The target was the ferredoxin subunit of biphenyl dioxygenase from Actinomycetes, an electron carrier. The site comprised strands bearing R33, G37 to H40 and V93 to M96, the acidic loop at E35 and D36, and surrounding residues including V11, R75 and R106.

Target sequence: MSEAFELVCAVADLPEVGGAPAVVGDVRMAIVRDEDGQVHAIDELCTHGAVSLAEGDVEGCEVECWLHGARFDLRSGQPQCPPAFAPVGVYAVRVMDENVYVDPTRRINA

The starting antibody Fv: VH: EVQLQQSGAELVKPGASVKISCKASGYTFTEHPMNWVKQSRGKSLEWIGYIVPSKGRTNYNQRFKGKATLTVDKSSSTAYIQLNSLTSEDSAVYYCARNIGFTNNQIDYWGQGTSVTVSS VL: DIVMTQTTSSLSASLGDRVTISCRASQDIAEYLNWYQQKPDGTVKLLLYYADELASGVPSRFSGSGSGTDYSLTISNLEPEDIATYYCQQTNGNVATFGGGTKLEIK

This is the structural model for those sequences.
């Protein structure tokens, strides 16, 4: 495993569906578990406003910003509807032995 | 000890439907998505989709929407794929395959495969 | 869909050889790549995941490498049980896709 991957948490530390905030390296992230059980790491702050996506509602493989209803695809970071027009960063994740590792230097959608 | 036991080979006529079972044992069935994969003779593997047993959520390869229907029976730890309106293009071996879970569609255990032959 | 290409469809080697099987993705897949072994009887097992992590119970003579779009599987000290077809699979996209396979035969 690349030396840039940092241990963030156990999978059990995450909600079954939903997110938790984390600081990985110098990056504020949301670590989000989708309805299919997949773990994602994204920029914590919504690109439309400074609201944490770690607290957003998760439906399918999308997260919704609480304040303005912006929705982002968790795999691509792409906004799915207004008011957001810019993607959020998505970072490389590895789950090994039920522990979540994230590489804060590797944005996989840019 | 993880085992995925698939139902036996099927010989069917064009236009018919078939339902293949995949009985899981040796792990908690509801904690792992179940994938289905098609392999035509002499060709590569094609991902059909997966089903999340706890909620019945499905994710299909668009190419198989309308052709394949994925279901589960949680009480028997069994996953199913139903293939409709069969043609010779559907003749293949079909595998169930367990997702490790948690990230990406990582498959760790495969069933033995079920051959489907669409005759005449 | 992300296209996975294994340009060598068949490879012949001698026992004890070191062989390398290549896999190229149509776009960067961030090492979200698995390798599978399919024996002649049709049984399939996972060899490697995340491009270079050895799956449980897999002999250390199997190894993987690569990044971005270019990946490889290496088998050192080839044994008779390694007669199989090897497939790469990417899992970065919404639709998981497989390479065309590389059939390994022993001379």
């Amino acid at each position: 495993m690349s030396e840039a991957f940092e241990l963030v948490c156990a999978v059990a530390d995450l909600p079954e569906v939903g997110g938790a905030p984390a600081v990985v390296g110098d990056v504020r992230m949301a670590i989000v578990r989708d309805e299919d059980g997949q773990v994602h790491a994204i920029d914590e702050l919504c690109t439309h406003g400074a609201v944490s996506l770690a607290e957003g509602d998760v439906e399918g493989c999308e997260v919704e910003c609480w304040l303005h209803g912006a929705r982002f695809d968790l795999r691509s970071g792409q906004p799915q509807c207004p008011p957001a027009f810019a993607p959020v960063g998505v970072y490389a994740v590895r789950v090994m032995d039920e522990n979540v590792y994230v590489d804060p230097t590797r944005r996989i959608n840019a | 000890e993880v085992q995925l036991q698939q139902s036996g080979a099927e010989l069917v006529k064009p236009g018919a439907s078939v339902k293949i079972s995949c009985k899981a044992s040796g792990y908690t069935f509801t904690e792992h998505p179940m994938n289905w994969v098609k392999q035509s003779r002499g060709k590569s593997l094609e991902w059909i989709g997966y089903i999340v047993p706890s909620k019945g959520r499905t994710n299909y390869n668009q190419r198989f929407k309308g052709k394949a229907t994925l279901t589960v029976d949680k009480s028997s730890s069994t996953a199913y794929i139903q293939l409709n309106s069969l043609t010779s293009e559907d003749s293949a071996v079909y595998y169930c395959a367990r997702n490790i879970g948690f990230t990406n569609n990582q498959i760790d255990y495969w069933g033995q495969g079920t051959s489907v032959t669409v005759s005449s | 869909d992300i296209v996975m290409t294994q340009t060598t469809s068949s490879l012949s080697a001698s026992l004890g050889d070191r062989v390398t099987i290549s896999c190229r993705a149509s776009q960067d897949i961030a090492e979200y790549l698995n390798w599978y072994q399919q024996k002649p009887d049709g049984t399939v097992k996972l060899l490697l995941y995340y491009a270079d992590e050895l799956a449980s119970g897999v002999p250390s003579r199997f190894s993987g490498s690569g990044s971005g779009t270019d990946y490889s599987l290496t088998i050192s000290n080839l044994e008779p049980e390694d007669i199989a077809t090897y497939y790469c699979q990417q899992t970065n996209g919404n639709v998981a896709t497989f390479g065309g396979g590389t059939k390994l035969e022993i001379k």

Numbering is sequential along each chain; binder residues are marked VH or VL, and unmarked residues are the target's. All structures and binding changes here were computed, and none was measured.

The first mutant combined VH V52->L, VL Y50->L and VL N94->S, and predicted affinity was far lower. In the parent, the best design so far, VH V52 lay against D36 and VL N94 hydrogen-bonded to R75, while VL Y50 rested on R94 and hydrogen-bonded to the V95 backbone. The mutant could not be placed reliably, leaving the cause open.

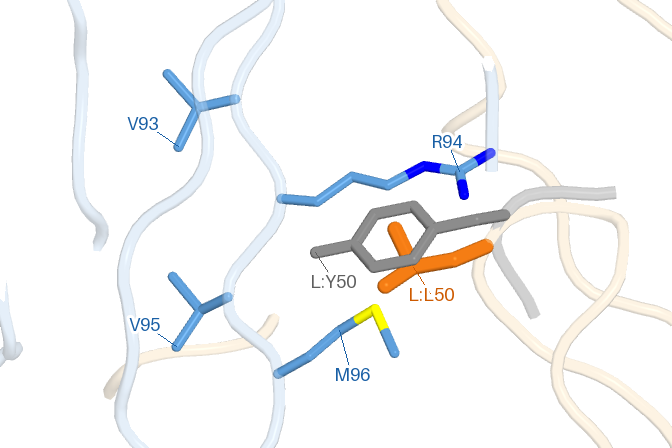
VL Y50->L beside target V93 to M96, with the old side chain gray, the new one orange and target residues blue. Only one of the repeated predictions is pictured each time, with dashes for its possible hydrogen bonds; the description keeps to bonds found in a majority of the models.

VH F102->M left predicted affinity about the same. This CDR-H3 phenylalanine had touched V11, V95 and E98 and paired its backbone with V39; methionine made a backbone hydrogen bond to Q38 instead. VH T103 gained packing against V11 and V39, perhaps compensating for the ring.

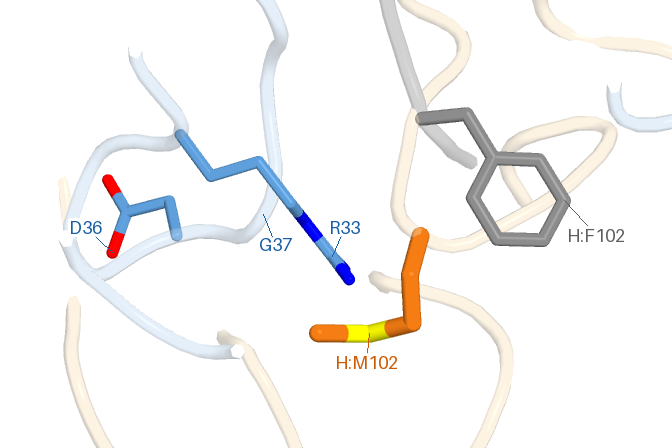
VH F102->M near target R33, D36 and G37, with the old binder laid onto the new pose.

VL Y50->M alone was predicted to impair binding severely, and no dependable pose emerged. Methionine offers neither a flat ring to lay against R94 nor a hydroxyl for the V95 backbone, so one or both probably mattered.

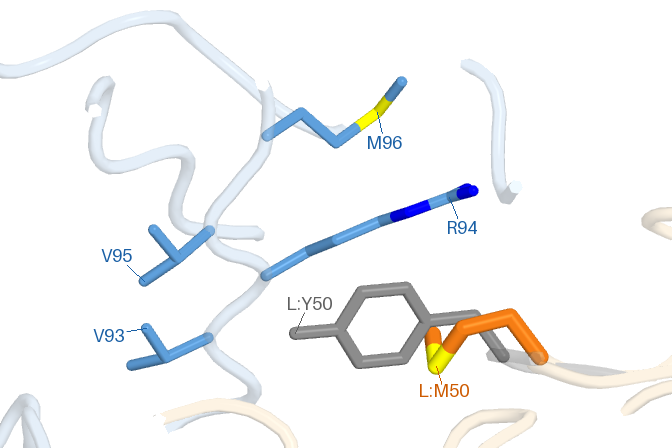
VL Y50->M beside target V93 to M96.

For VH Y50->W, VH F102->Y and VL G93->N together, the predicted effect was negative. Tryptophan packed against D36 and Q38 but lost the tyrosine's hydrogen bond to D36, a plausible cost. VH Y102 kept most of the phenylalanine's contacts, apart from E98, and VL position 93 still only grazed R75.

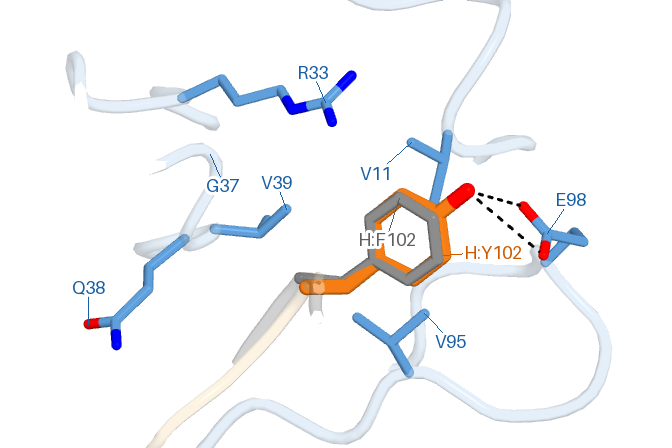
VH F102->Y among target V11, R33, V39, V95 and E98.

The combination of VH F102->R, VH N105->L and VL N92->L was predicted to improve binding, and became the parent. Leucine at VH 105 packed against Q38, which asparagine had only brushed, and VH N104 gained a hydrogen bond to the V95 backbone. VL L92 remained peripheral. VH R102 gave up the ring's packing and sat near the like-charged R33, so its own contacts did not explain the gain, and no single replacement could be credited.

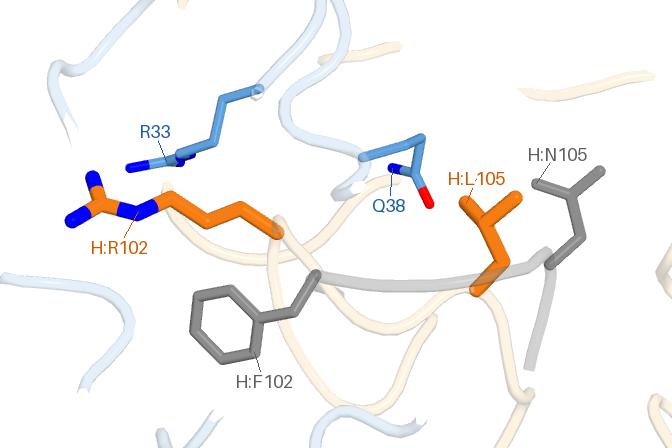
VH F102->R and VH N105->L near target R33 and Q38, with the old binder laid onto the new pose.

Predicted affinity was lower with VH R102->Q, VH T103->M and VL Y32->Q. Glutamine removed the charge opposing R33 but made little contact. Methionine reached V95 while abandoning the threonine's contacts with V11, G37 and V39, and VL Q32 kept the hydrogen bond to the V93 backbone without the tyrosine's packing on A92. The looser fit may have outweighed any electrostatic relief.

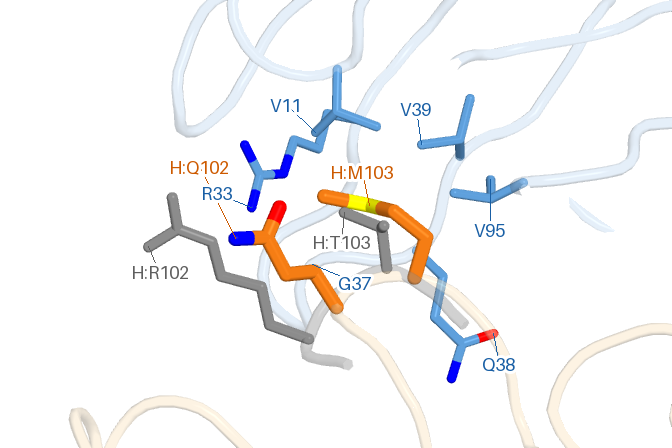
VH T103->M and VH R102->Q among target V11, R33, G37, V39 and V95.

VH R102->K, VL Y49->R and VL E53->G had a roughly neutral predicted effect, and the parent stayed. Lysine skimmed R33, and VL position 49 remained in light contact with M96. Glycine forfeited the glutamate's salt bridge to R94, hydrogen bond to the M1 backbone and packing on M96. The contacts did not reveal why this was tolerated.

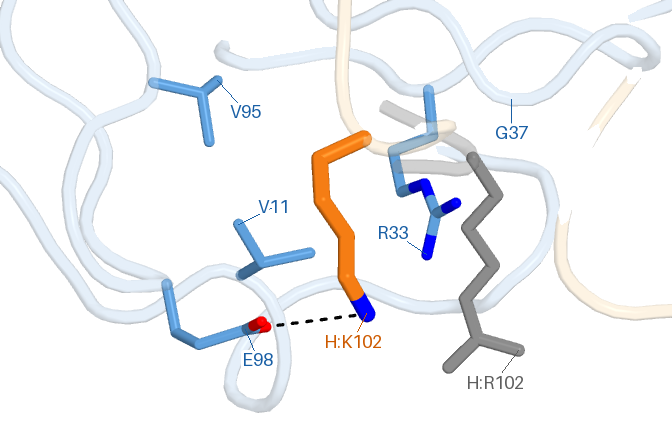
VH R102->K near target V11, R33 and G37.

With VH R102->V, VL A30->I and VL E31->R, the predicted effect was strongly negative, and the pose was uncertain. VL E31 had formed a salt bridge with R106, so reversing its charge was a likely culprit. Isoleucine may also have crowded I108, where the alanine had fitted, and the valine's share could not be separated.

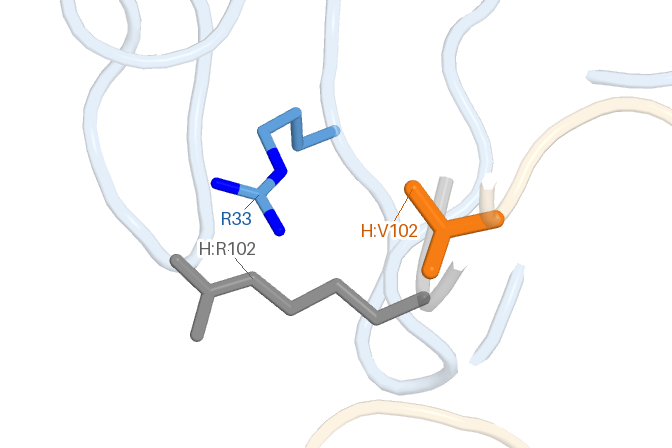
VH R102->V near target R33, with the mutant laid onto the parent's pose.

A mutant carrying VL D28->A, VL Y50->F and VL L92->K had much lower predicted affinity and no trustworthy pose. Phenylalanine kept the ring but lacked the hydroxyl for bonding to the V95 backbone. VL D28 had made no steady contact, though removing it and adding a lysine near R75 also made the binder more positive beside a basic patch.

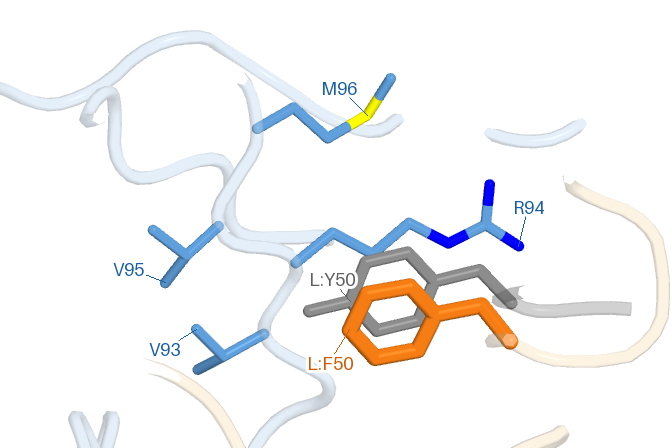
VL Y50->F beside target V93 to M96.

Predicted binding hardly changed with VH R102->S. Serine ended the close approach to R33 and hydrogen-bonded to E98, while VH L105 lost its packing on Q38. Position 102 thus seemed permissive, and the parent's arginine was kept.

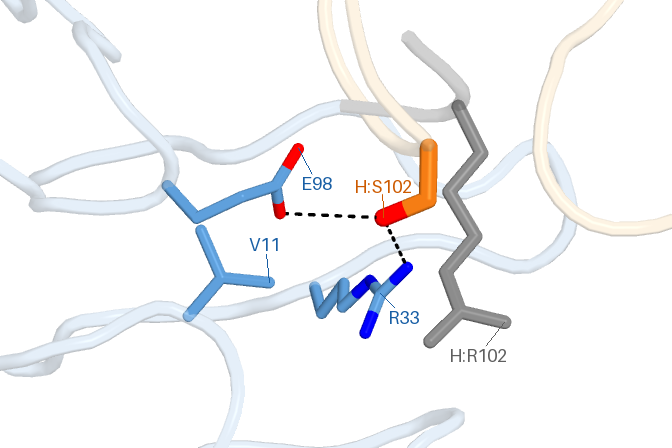
VH R102->S near target V11, R33 and E98.

VH R57->F, VL Y50->F and VL N94->I were predicted to impair binding greatly, leaving no credible pose. Each removed a polar group that had a partner: VH R57 had formed a salt bridge with D36, VL Y50 had bonded to the V95 backbone, and VL N94 to R75. This again suggested a need for the tyrosine hydroxyl, without isolating it.

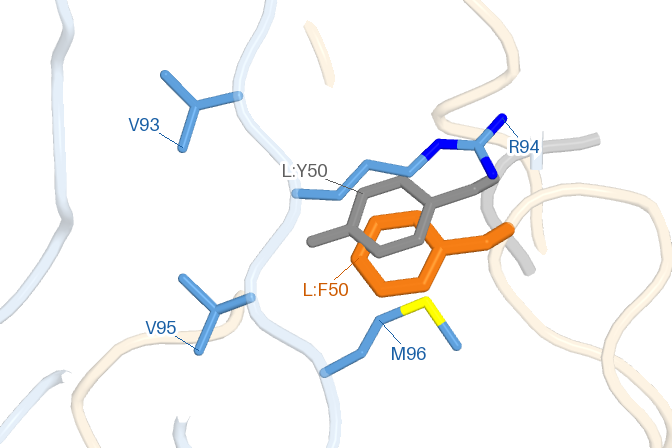
VL Y50->F next to target R94, V95 and M96.

The single replacement VH T103->E had a positive predicted effect and was carried forward. Like threonine, glutamate packed against V11 and V39, but it also reached V95 and formed a salt bridge with R33. Its aliphatic stem apparently suited the valines while its carboxylate answered the arginine. Next door, VH R102 gained a salt bridge with E16.

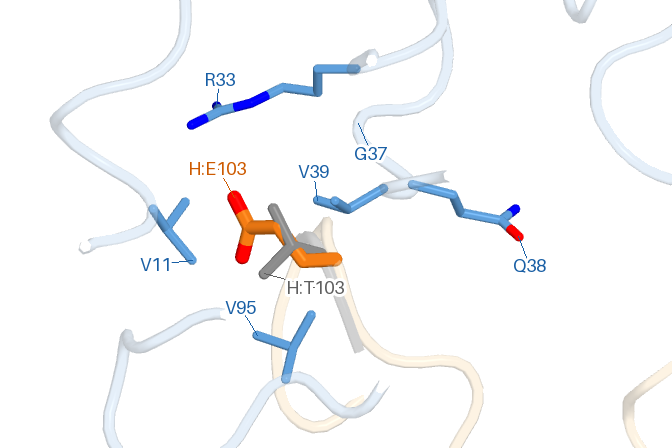
VH T103->E among target V11, R33, V39 and V95.

Predicted affinity was higher with VH L105->R, VH D108->L and VL A96->H, which all entered the parent. Arginine preserved the leucine's packing on Q38 and added a hydrogen bond to it, and the VH N104 backbone also engaged Q38. The VH Y50 bond to Q38 and the VL D52 salt bridge to R94 were lost. The other replaced positions had no steady target contact before or after, making arginine the likeliest contributor, though it was not tested alone.

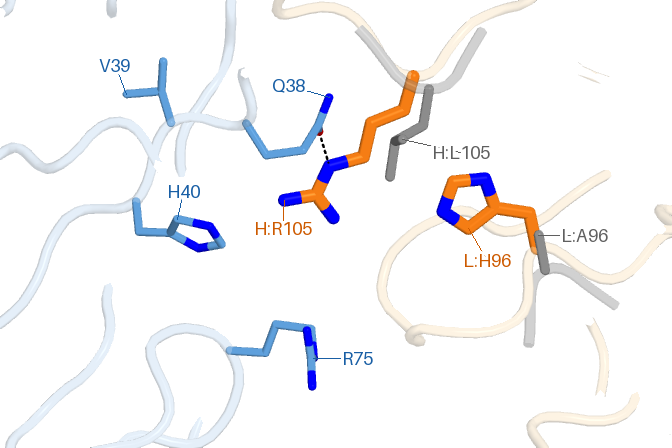
VH L105->R and VL A96->H with target Q38, V39, H40 and R75.

Together, VH R57->S, VL E31->D and VL Y32->D were predicted to impair binding. Serine lost the arginine's packing on E35 and salt bridge to D36, and VL D32 lost the tyrosine's hold on A92 and the V93 backbone. VL D31 still paired with R106, so the other replacements were the more probable causes.

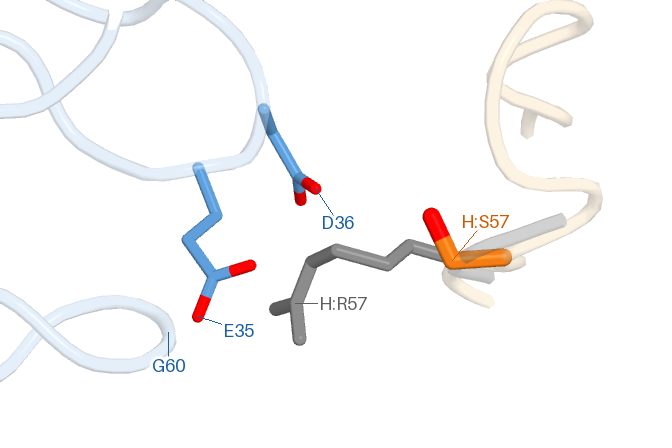
VH R57->S near target E35, D36 and G60.

For VH R105->E, VL Y32->F and VL Y50->L, predicted affinity was far lower, and the complex could not be modelled with confidence. The mutant discarded the arginine that held Q38 and both tyrosine hydroxyls directed at the backbone of V93 and V95. Losing VL Y50 might have sufficed, given the methionine result.

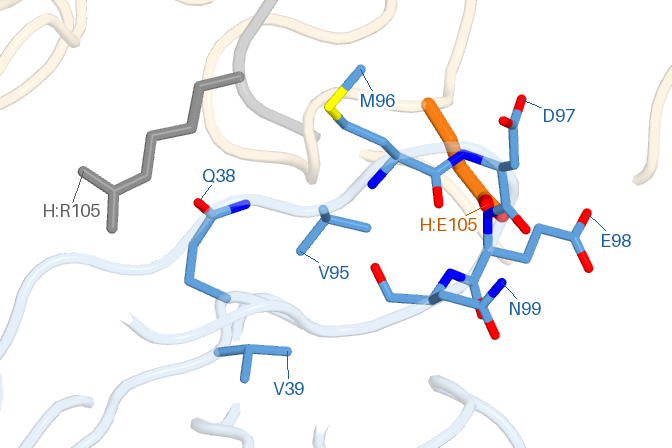
VH R105->E near target Q38, V39 and V95 to N99, with the mutant laid onto the parent's pose.

The best design differed from the start by VH F102->R, VH T103->E, VH N105->R, VH D108->L, VL N92->L and VL A96->H. Its predicted affinity was far higher, and its modelled interface was confident.

Final sequence: VH: EVQLQQSGAELVKPGASVKISCKASGYTFTEHPMNWVKQSRGKSLEWIGYIVPSKGRTNYNQRFKGKATLTVDKSSSTAYIQLNSLTSEDSAVYYCARNIGRENRQILYWGQGTSVTVSS VL: DIVMTQTTSSLSASLGDRVTISCRASQDIAEYLNWYQQKPDGTVKLLLYYADELASGVPSRFSGSGSGTDYSLTISNLEPEDIATYYCQQTLGNVHTFGGGTKLEIK

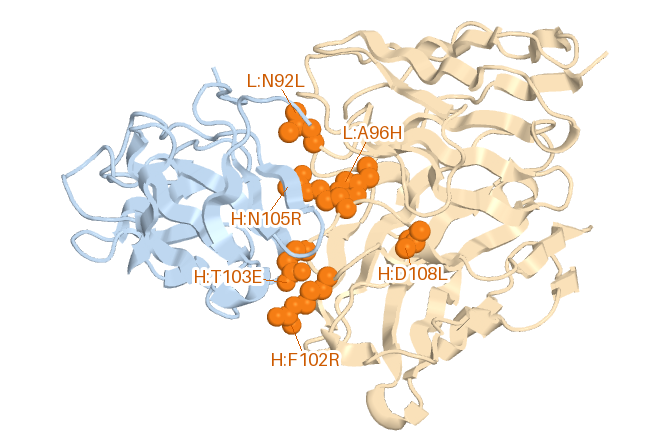
The final complex, with the target pale blue, the binder pale orange and side chains that differ from the start as orange spheres.

The predictions favored a binder that gripped the strand from V93 to M96 with tyrosines at VL 50 and VL 32, their rings packing and their hydroxyls meeting the backbone. In CDR-H3 they favored glutamate at VH 103 to pair with R33 among the valines, asparagine at VH 104 bonding to the V95 backbone, and probably arginine at VH 105 against Q38; VH 102 accepted varied side chains. Evidence from combined replacements also supported tyrosine at VH 50 and arginine at VH 57 against D36, and an acid at VL 31 facing R106. The changes to avoid were reversing or stripping those charges and, most clearly, replacing VL Y50: every mutant lacking it had far lower predicted affinity.